Engineer: The target is the YjbR protein from Bartonella: MDRADLKKELLNRFDSFASEHPDGHQKKKMNRYFVRGSGLCFAFEKNDGRAHIVDDVAAHIWCPMKVAAYVEGVKKKPYPASRLWTKTNASGKKLYGRHSGLKATKELRDIDLIRFTPLTLDEAERVIEGLKKAAEHKIT

The starting binder is a nanobody: QLQLVESGGGLVQAGGSMRLSCAASGTIEYYLVGWHRQAPGKQRELVAKILLDVTIYDDSVKGRFTISRDNTKNTVYLQMNSLKVEDTAVYYCAAIDFLRGKKVYWGQGTQVTVSS

This is the structural model for those sequences.
């Protein structure tokens, strides 16, 4: 299964348990969802990108960091909130530090996040199960 | 290098309660912290783990054991209720830096013995 087929399958799978964010999706780049019946928000980078990109854009699923407690065996990168606004561009302006679609999404903008990069449908299903479990989890 | 020291183990009668403590030498806020146990002749097994505010338990201890943490004291606790003879083991605290680390830090272990 190539990346485009994986992303299409992910879009279908998300529709089965999640609803579009009330502010809508972020154009061609990022879809935003709530797990139905919960306040758990997540985002999906869906666009392959074409402007002279050497590699295809990987499937990236942005989740609240707590989802990682339920997910094993999937490439991930942590994005702690403590690192927001800590880097600067060449002109000295502080940068948000994450994808701009997350900056625009209040539920994800200022919290600890984990970015999963599943390479197979099996890995993608592990992330989906983690989302479902985290949506059911009661904070202790 | 993070150091972990377990305490609170000992002898207890079946049906009793005990609380284990895992004191860390530094902040554990973004650490995945777990309690593991090893009975004689058996493999070490995960009992409970905590990441941020999420707690996960082995099925054999659900409803009887509670993992919690106090970040101001850099300490993770395991409250063990309704203890059974089968819970007899050396209990180890383990931690991994969830943001940066690949290394698992282990404590020395504390013996828990449940008598009938």
């Amino acid at each position: 299964m190539d990346r485009a087929d994986l992303k299409k399958e992910l879009l279908n799978r998300f529709d089965s348990f999640a609803s579009e964010h009330p502010d809508g999706h972020q154009k061609k780049k990022m879809n935003r969802y709530f797990v139905r019946g919960s306040g758990l928000c997540f985002a999906f980078e869906k666009n392959d990108g074409r402007a002279h990109i050497v590699d295809d854009v990987a499937a990236h699923i942005w989740c609240p960091m707590k989802v990682a407690a339920y997910v094993e065996g999937v490439k991930k990168k942590p994005y702690p909130a403590s690192r927001l606004w800590t880097k600067t561009n060449a002109s000295g302006k502080k940068l948000y530090g994450r994808h701009s679609g997350l900056k625009a999404t209040k539920e994800l903008r200022d919290i600890d996040l984990i970015r999963f990069t599943p390479l197979t449908l099996d890995e993608a299903e592990r992330v989906i199960e983690g989302l479902k479990k985290a949506a059911e989890h009661k904070i202790t | 290098q993070l150091q972990l020291v377990e305490s609170g183990g000992g002898l207890v009668q079946a049906g009793g309660s005990m609380r284990l403590s895992c004191a860390a030498s530094g902040t554990i806020e973004y650490y995945l912290v777990g309690w593991h146990r090893q009975a004689p002749g058996k493999q070490r097994e995960l009992v409970a783990k905590i990441l941020l505010d999420v707690t996960i338990y082995d099925d054999s201890v659900k409803g009887r054991f509670t993992i919690s943490r106090d970040n101001t004291k850099n300490t993770v606790y395991l409250q063990m209720n309704s203890l059974k003879v089968e819970d007899t083991a050396v209990y180890y605290c383990a931690a991994i830096d969830f943001l940066r680390g690949k290394k698992v830090y282990w404590g020395q272990g504390t013996q828990v013995t449940v008598s009938s």

How does it sit on the target?

Analyst: Structures and binding changes alike are computed for each variant, not measured. Numbering is sequential along each chain, with no antibody scheme.

In the binder's CDR1 loop, Y30 lies against target M65, P80 and D112, hydrogen bonding to D112. In CDR2, L51, L52, V54 and I56 cover a helical patch formed by target M65, K66, A68, A69 and Y70, while K49 forms a salt bridge with target E72. In CDR3, F98 nestles among target M65, A68, K76 and I114, and L99 rests on target P78 and P80.

Engineer: What does K102D do? That CDR3 lysine has no consistent contact with the target.

Analyst: Predicted affinity increases greatly, making this the best design so far. D102 packs against target K76 and forms a salt bridge with it. Binder K49 gains a hydrogen bond to the target's A69 backbone, F98 reaches target P78, and L99 leaves target P80. The likely benefit is replacing a positive charge near K76 with a compatible partner.

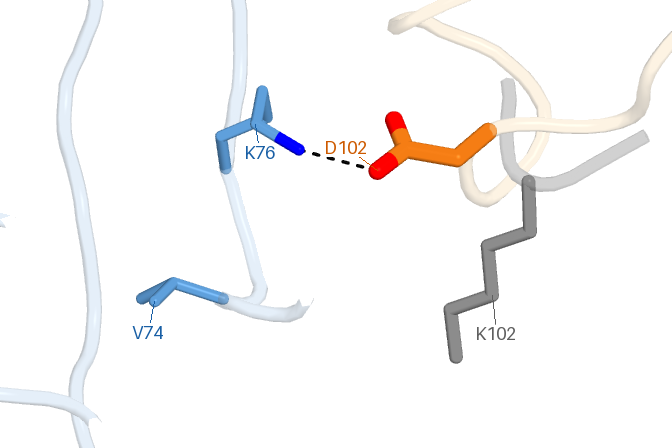
K102D beside target V74 and K76, with the old binder laid onto the new pose, the old side chain gray, the new one orange and target residues blue. Each close-up shows one of several predicted models, with close polar atoms joined by dashes; the text counts only contacts that most of the models share.

Engineer: Keeping D102, what about F98Y with L99D? F98 now touches target A68, K76, P78 and I114, and L99 touches P78.

Analyst: The modelled interface improves, and both mutations carry forward. Y98 keeps the same neighbors, while D99 stays on P78 and adds a salt bridge to target R83. That charge pair is a plausible cause, though this variant cannot separate the two mutations.

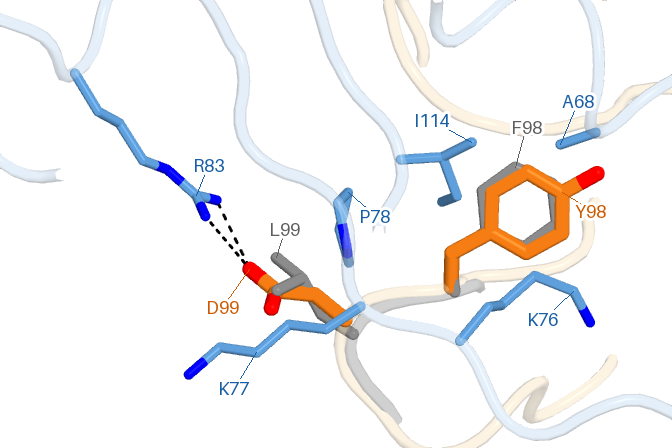
F98Y and L99D with target A68, K76, K77, P78, R83 and I114.

Engineer: And Y30N with V54I? Y30 meets target M65, P80 and D112, and V54 meets target K66, A69 and Y70.

Analyst: This variant ranks far lower than the best design so far and is dropped. N30 retains only M65. I54 trades A69 for target H137, and binder I56 also loses A69. Asparagine is probably too short to replace the ring and its hydrogen bond, though the bulkier isoleucine may also disturb the fit.

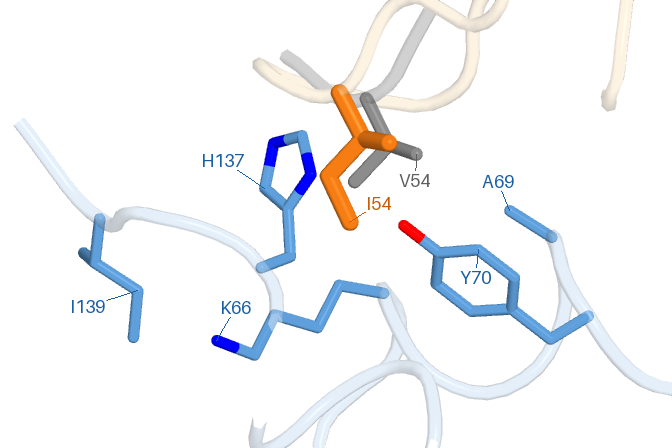
V54I with target K66, A69, Y70, H137 and I139.

Engineer: Suppose we combine D53M and D102M. D53 has no steady partner, while D102 pairs with target K76.

Analyst: That is predicted to impair binding severely, so both aspartates stay. The binder cannot be placed reliably, leaving its new contacts unknown. Losing a polar partner for K76 could matter, as could putting a greasy side chain at 53.

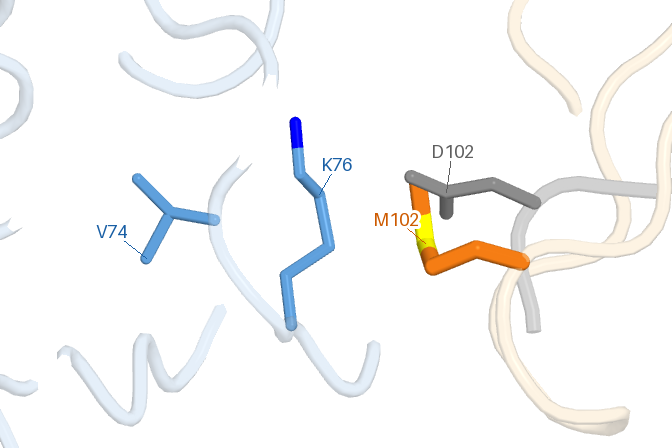
D102M with target V74 and K76.

Engineer: What if D102Q alone replaces that partner of target K76?

Analyst: Predicted affinity is about the same, and D102 is retained. Q102 hydrogen bonds to K76 and to the backbone of target V74, while binder D53 gains a salt bridge with target K66. These contacts seem to compensate, suggesting that position 102 can do without a negative charge.

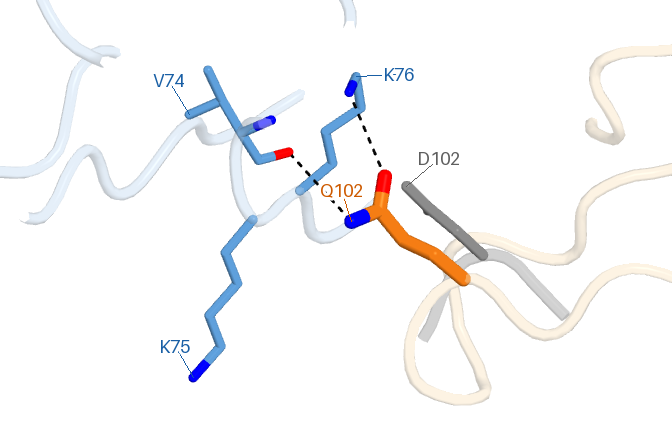
D102Q with target V74, K75 and K76.

Engineer: How does Y98I fare, replacing the ring among target A68, K76, P78 and I114?

Analyst: The modelled interface deteriorates sharply. I98 holds K76 and P78 but loses A68 and I114, and binder D99 loses its bridge to target R83. A short, branched side chain apparently cannot span this site as a flat ring does. Y98 stays.

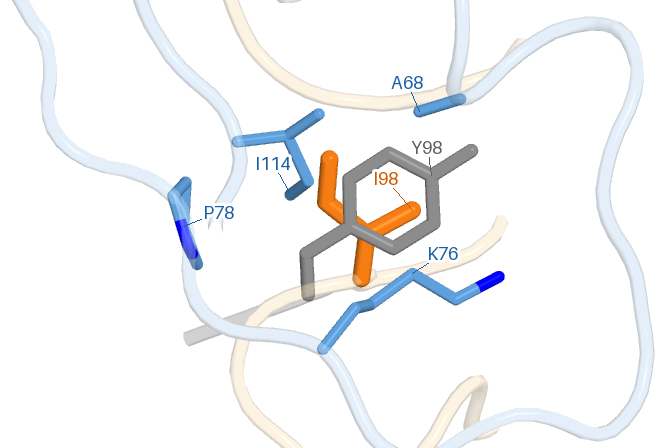
Y98I with target A68, K76, P78 and I114.

Engineer: Binder K49 bonds to target E72 and the A69 backbone. What happens with K49N?

Analyst: Predicted affinity decreases steeply, so the lysine remains. N49 makes no lasting target contact. Asparagine lacks both the reach and the positive charge of lysine, which probably explains why both interactions disappear.

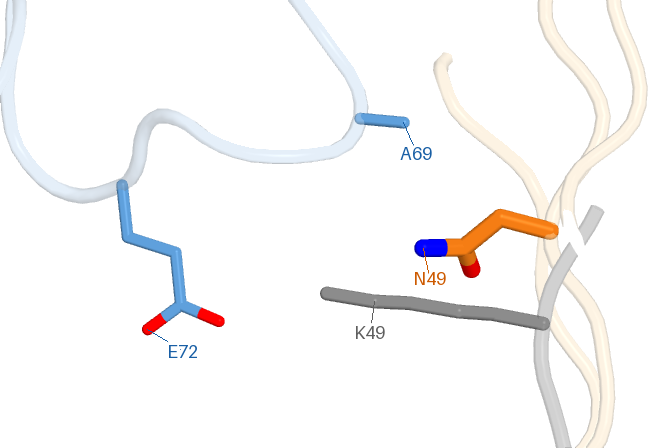
K49N with target A69 and E72.

Engineer: Consider L52I with D53I. L52 leans on target M65, and D53 has no steady contact in the best design so far.

Analyst: The pair ranks much lower and is set aside. No trustworthy pose emerges, so contacts cannot explain the result. Adjacent side chains that branch close to the backbone might strain the CDR2 turn, but that is conjecture.

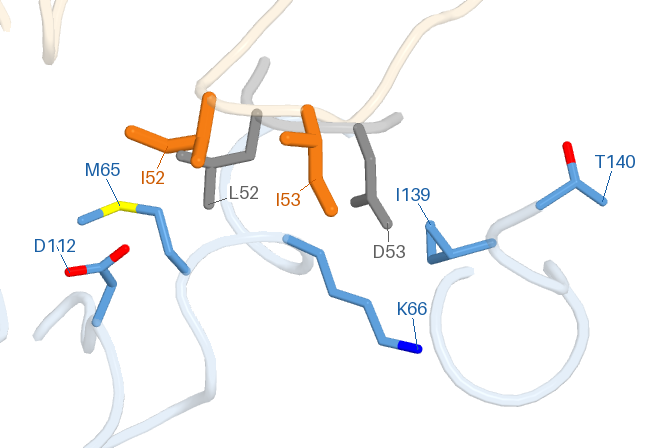
L52I and D53I with target M65, K66, D112, I139 and T140.

Engineer: What about L51K with V54L? L51 currently covers target K66, A68 and A69, and V54 covers K66, A69 and Y70.

Analyst: Together they are predicted to impair binding greatly, and neither is kept. The pose is again too uncertain to read. Lysine would bring a charge onto a largely nonpolar patch near target K66, and leucine may crowd the space that valine fills. Either could be responsible.

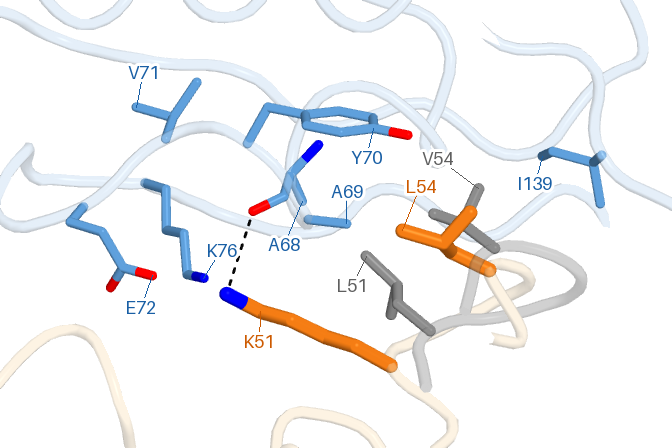
L51K and V54L with target residues including A68, A69, Y70 and E72.

Engineer: Take Y30P with L52K. Both old residues touch target M65, and Y30 also reaches P80 and D112.

Analyst: There is a large decrease in predicted affinity, so the design stays as it was. P30 touches only P80. K52 lies along target M65, K66 and D112 and forms a salt bridge with D112. That new pair seemingly cannot offset losing the tyrosine, although proline may also reshape CDR1 and lysine may carry its own cost.

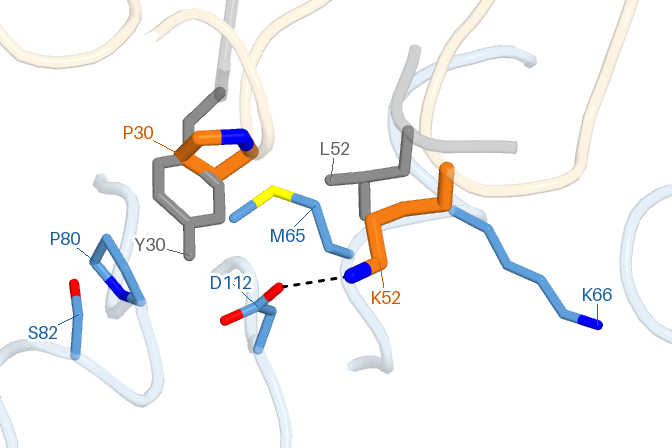
Y30P and L52K with target M65, K66, P80, S82 and D112.

Engineer: And Y30L with I56Q? That changes the same tyrosine, plus the isoleucine on target A69 and Y70.

Analyst: The modelled interface deteriorates markedly, and the variant is discarded. L30 keeps just P80, while Q56 exchanges its packing for a hydrogen bond to the A69 backbone. Binder K49 loses its own bond to that backbone, and Y98 loses target I114. Reduced nonpolar coverage at both mutated sites is a reasonable explanation.

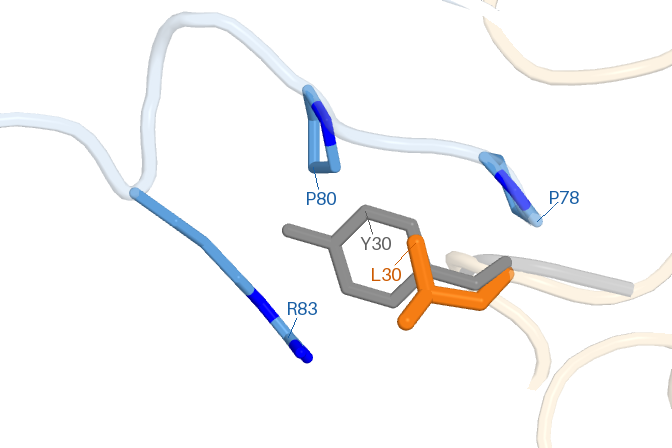
Y30L with target P78, P80 and R83, the old binder laid onto the new pose.

Engineer: What comes of D99M with D102E? D99 touches target P78 and pairs with R83, while D102 pairs with target K76.

Analyst: This ranks far lower, so the aspartates remain. M99 rests on target P78 and P80 without the R83 bridge, whereas E102 preserves the bridge to K76. Binder Y98 also slips off target I114, and L51 off target K66. The missing charge at 99 is a likely contributor, but the longer glutamate might shift the loop too.

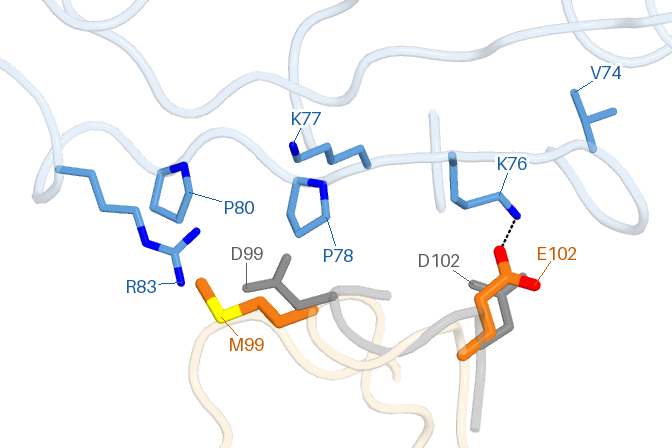
D99M and D102E with target residues including K76, P78, P80 and R83.

Engineer: How about Y31F with Y98F? Y31 makes no regular target contact, and Y98 sits among target A68, K76, P78 and I114.

Analyst: The combination is predicted to improve binding and becomes the best design so far. F31 still has no steady contact, F98 keeps the same partners, and binder D102 adds packing against K76. Each mutation removes only a hydroxyl group, and the contacts do little to explain the gain.

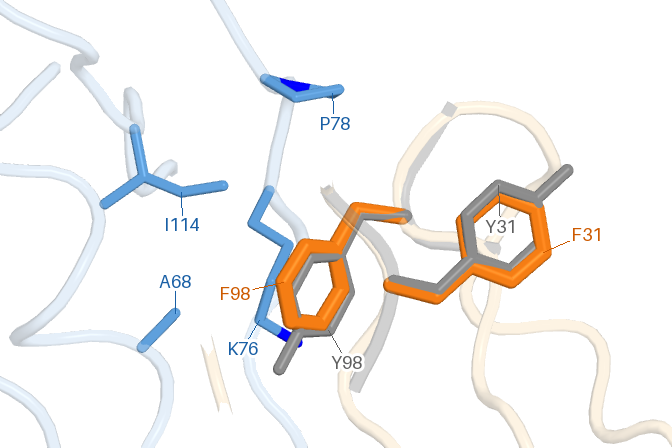
Y98F and Y31F with target A68, K76, P78 and I114.

Engineer: From there, what do Y30W and F98I do? Y30 still meets target M65, P80 and D112, and F98 has the neighbors just named.

Analyst: Predicted affinity decreases sharply, and neither mutation carries forward. W30 covers M65 and P80 but loses D112, while I98 touches only K76. The result fits the earlier cost of isoleucine at 98, and tryptophan's lack of the tyrosine hydroxyl may add to it.

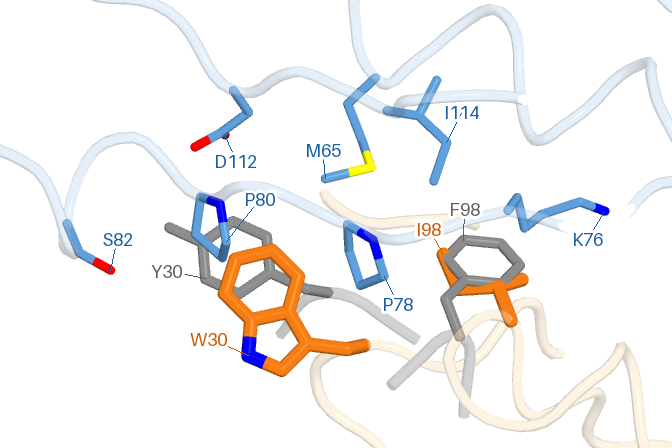
F98I and Y30W with target residues including M65, K76, P80, D112 and I114.

Engineer: What about K49Y with D99W? K49 bonds to target A69 and E72, and D99 engages target P78 and R83.

Analyst: The modelled interface deteriorates greatly, leaving the best design so far unchanged. Y49 packs against A69 and keeps the backbone hydrogen bond, and W99 spreads over target P78, P80 and R83. Both salt bridges are gone, however, and added aromatic surface appears to be a poor substitute.

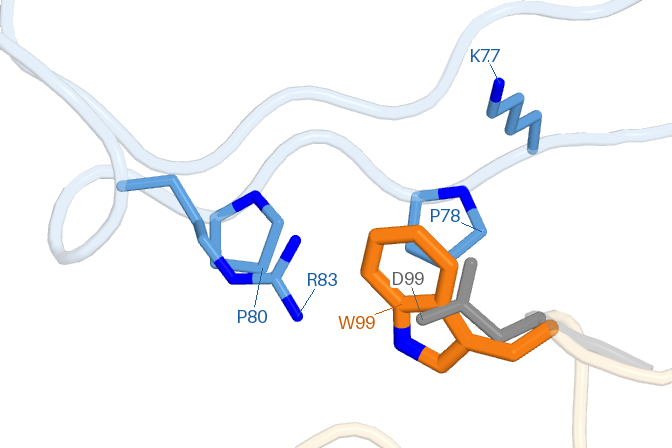
D99W with target K77, P78, P80 and R83.

Engineer: And F98Y alone, on the ring touching target A68, K76, P78 and I114?

Analyst: It ranks about level, so F98 stays. Y98 has the same contacts, though binder D102 loses its packing on K76. Either ring seems to suit the site. This suggests that the earlier paired gains owe more to L99D and Y31F, the latter perhaps acting indirectly through loop shape.

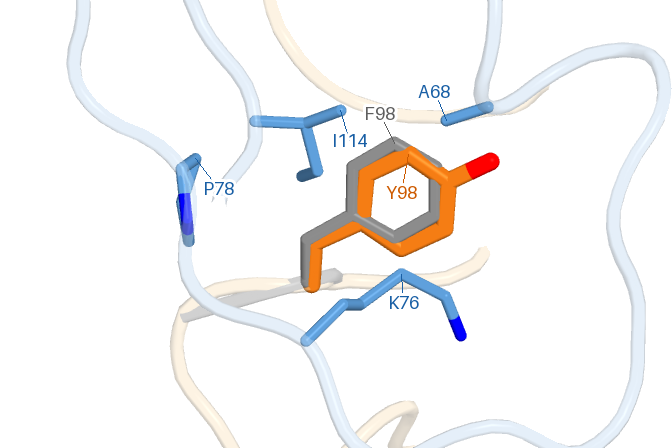
F98Y with target A68, K76, P78 and I114.

Engineer: Which design ranks highest overall?

Analyst: It carries Y31F, L99D and K102D relative to the start: QLQLVESGGGLVQAGGSMRLSCAASGTIEYFLVGWHRQAPGKQRELVAKILLDVTIYDDSVKGRFTISRDNTKNTVYLQMNSLKVEDTAVYYCAAIDFDRGDKVYWGQGTQVTVSS

It ranks far higher than the starting design, and its interface is predicted with confidence. In this complex, binder D53 also forms a salt bridge with target K66.

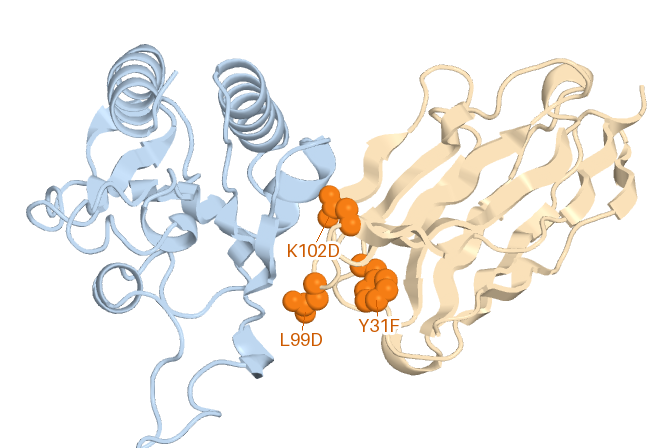
The whole final complex, with the target pale blue, the binder pale orange and the side chains changed by Y31F, L99D and K102D as orange spheres.

Engineer: So what does this target want from a binder?

Analyst: The predictions favor a nonpolar center bordered by matched charges. They favor phenylalanine or tyrosine at binder position 98, spanning target A68, K76, P78 and I114, and tyrosine at 30, covering target M65 and P80 while bonding to D112. Aliphatic side chains at 51, 52, 54 and 56 suit the helical patch, and phenylalanine seems helpful at 31. The evidence for 30 and the aliphatic positions comes only from paired mutations.

Around that center, they favor lysine at 49 for target E72, aspartate at 99 for target R83, and aspartate or glutamine at 102 for target K76, with D53 probably worth keeping near target K66. They argue against lysine at 102, shortening the side chain at 49, giving up the ring at 98, and trading salt bridges for hydrophobic bulk.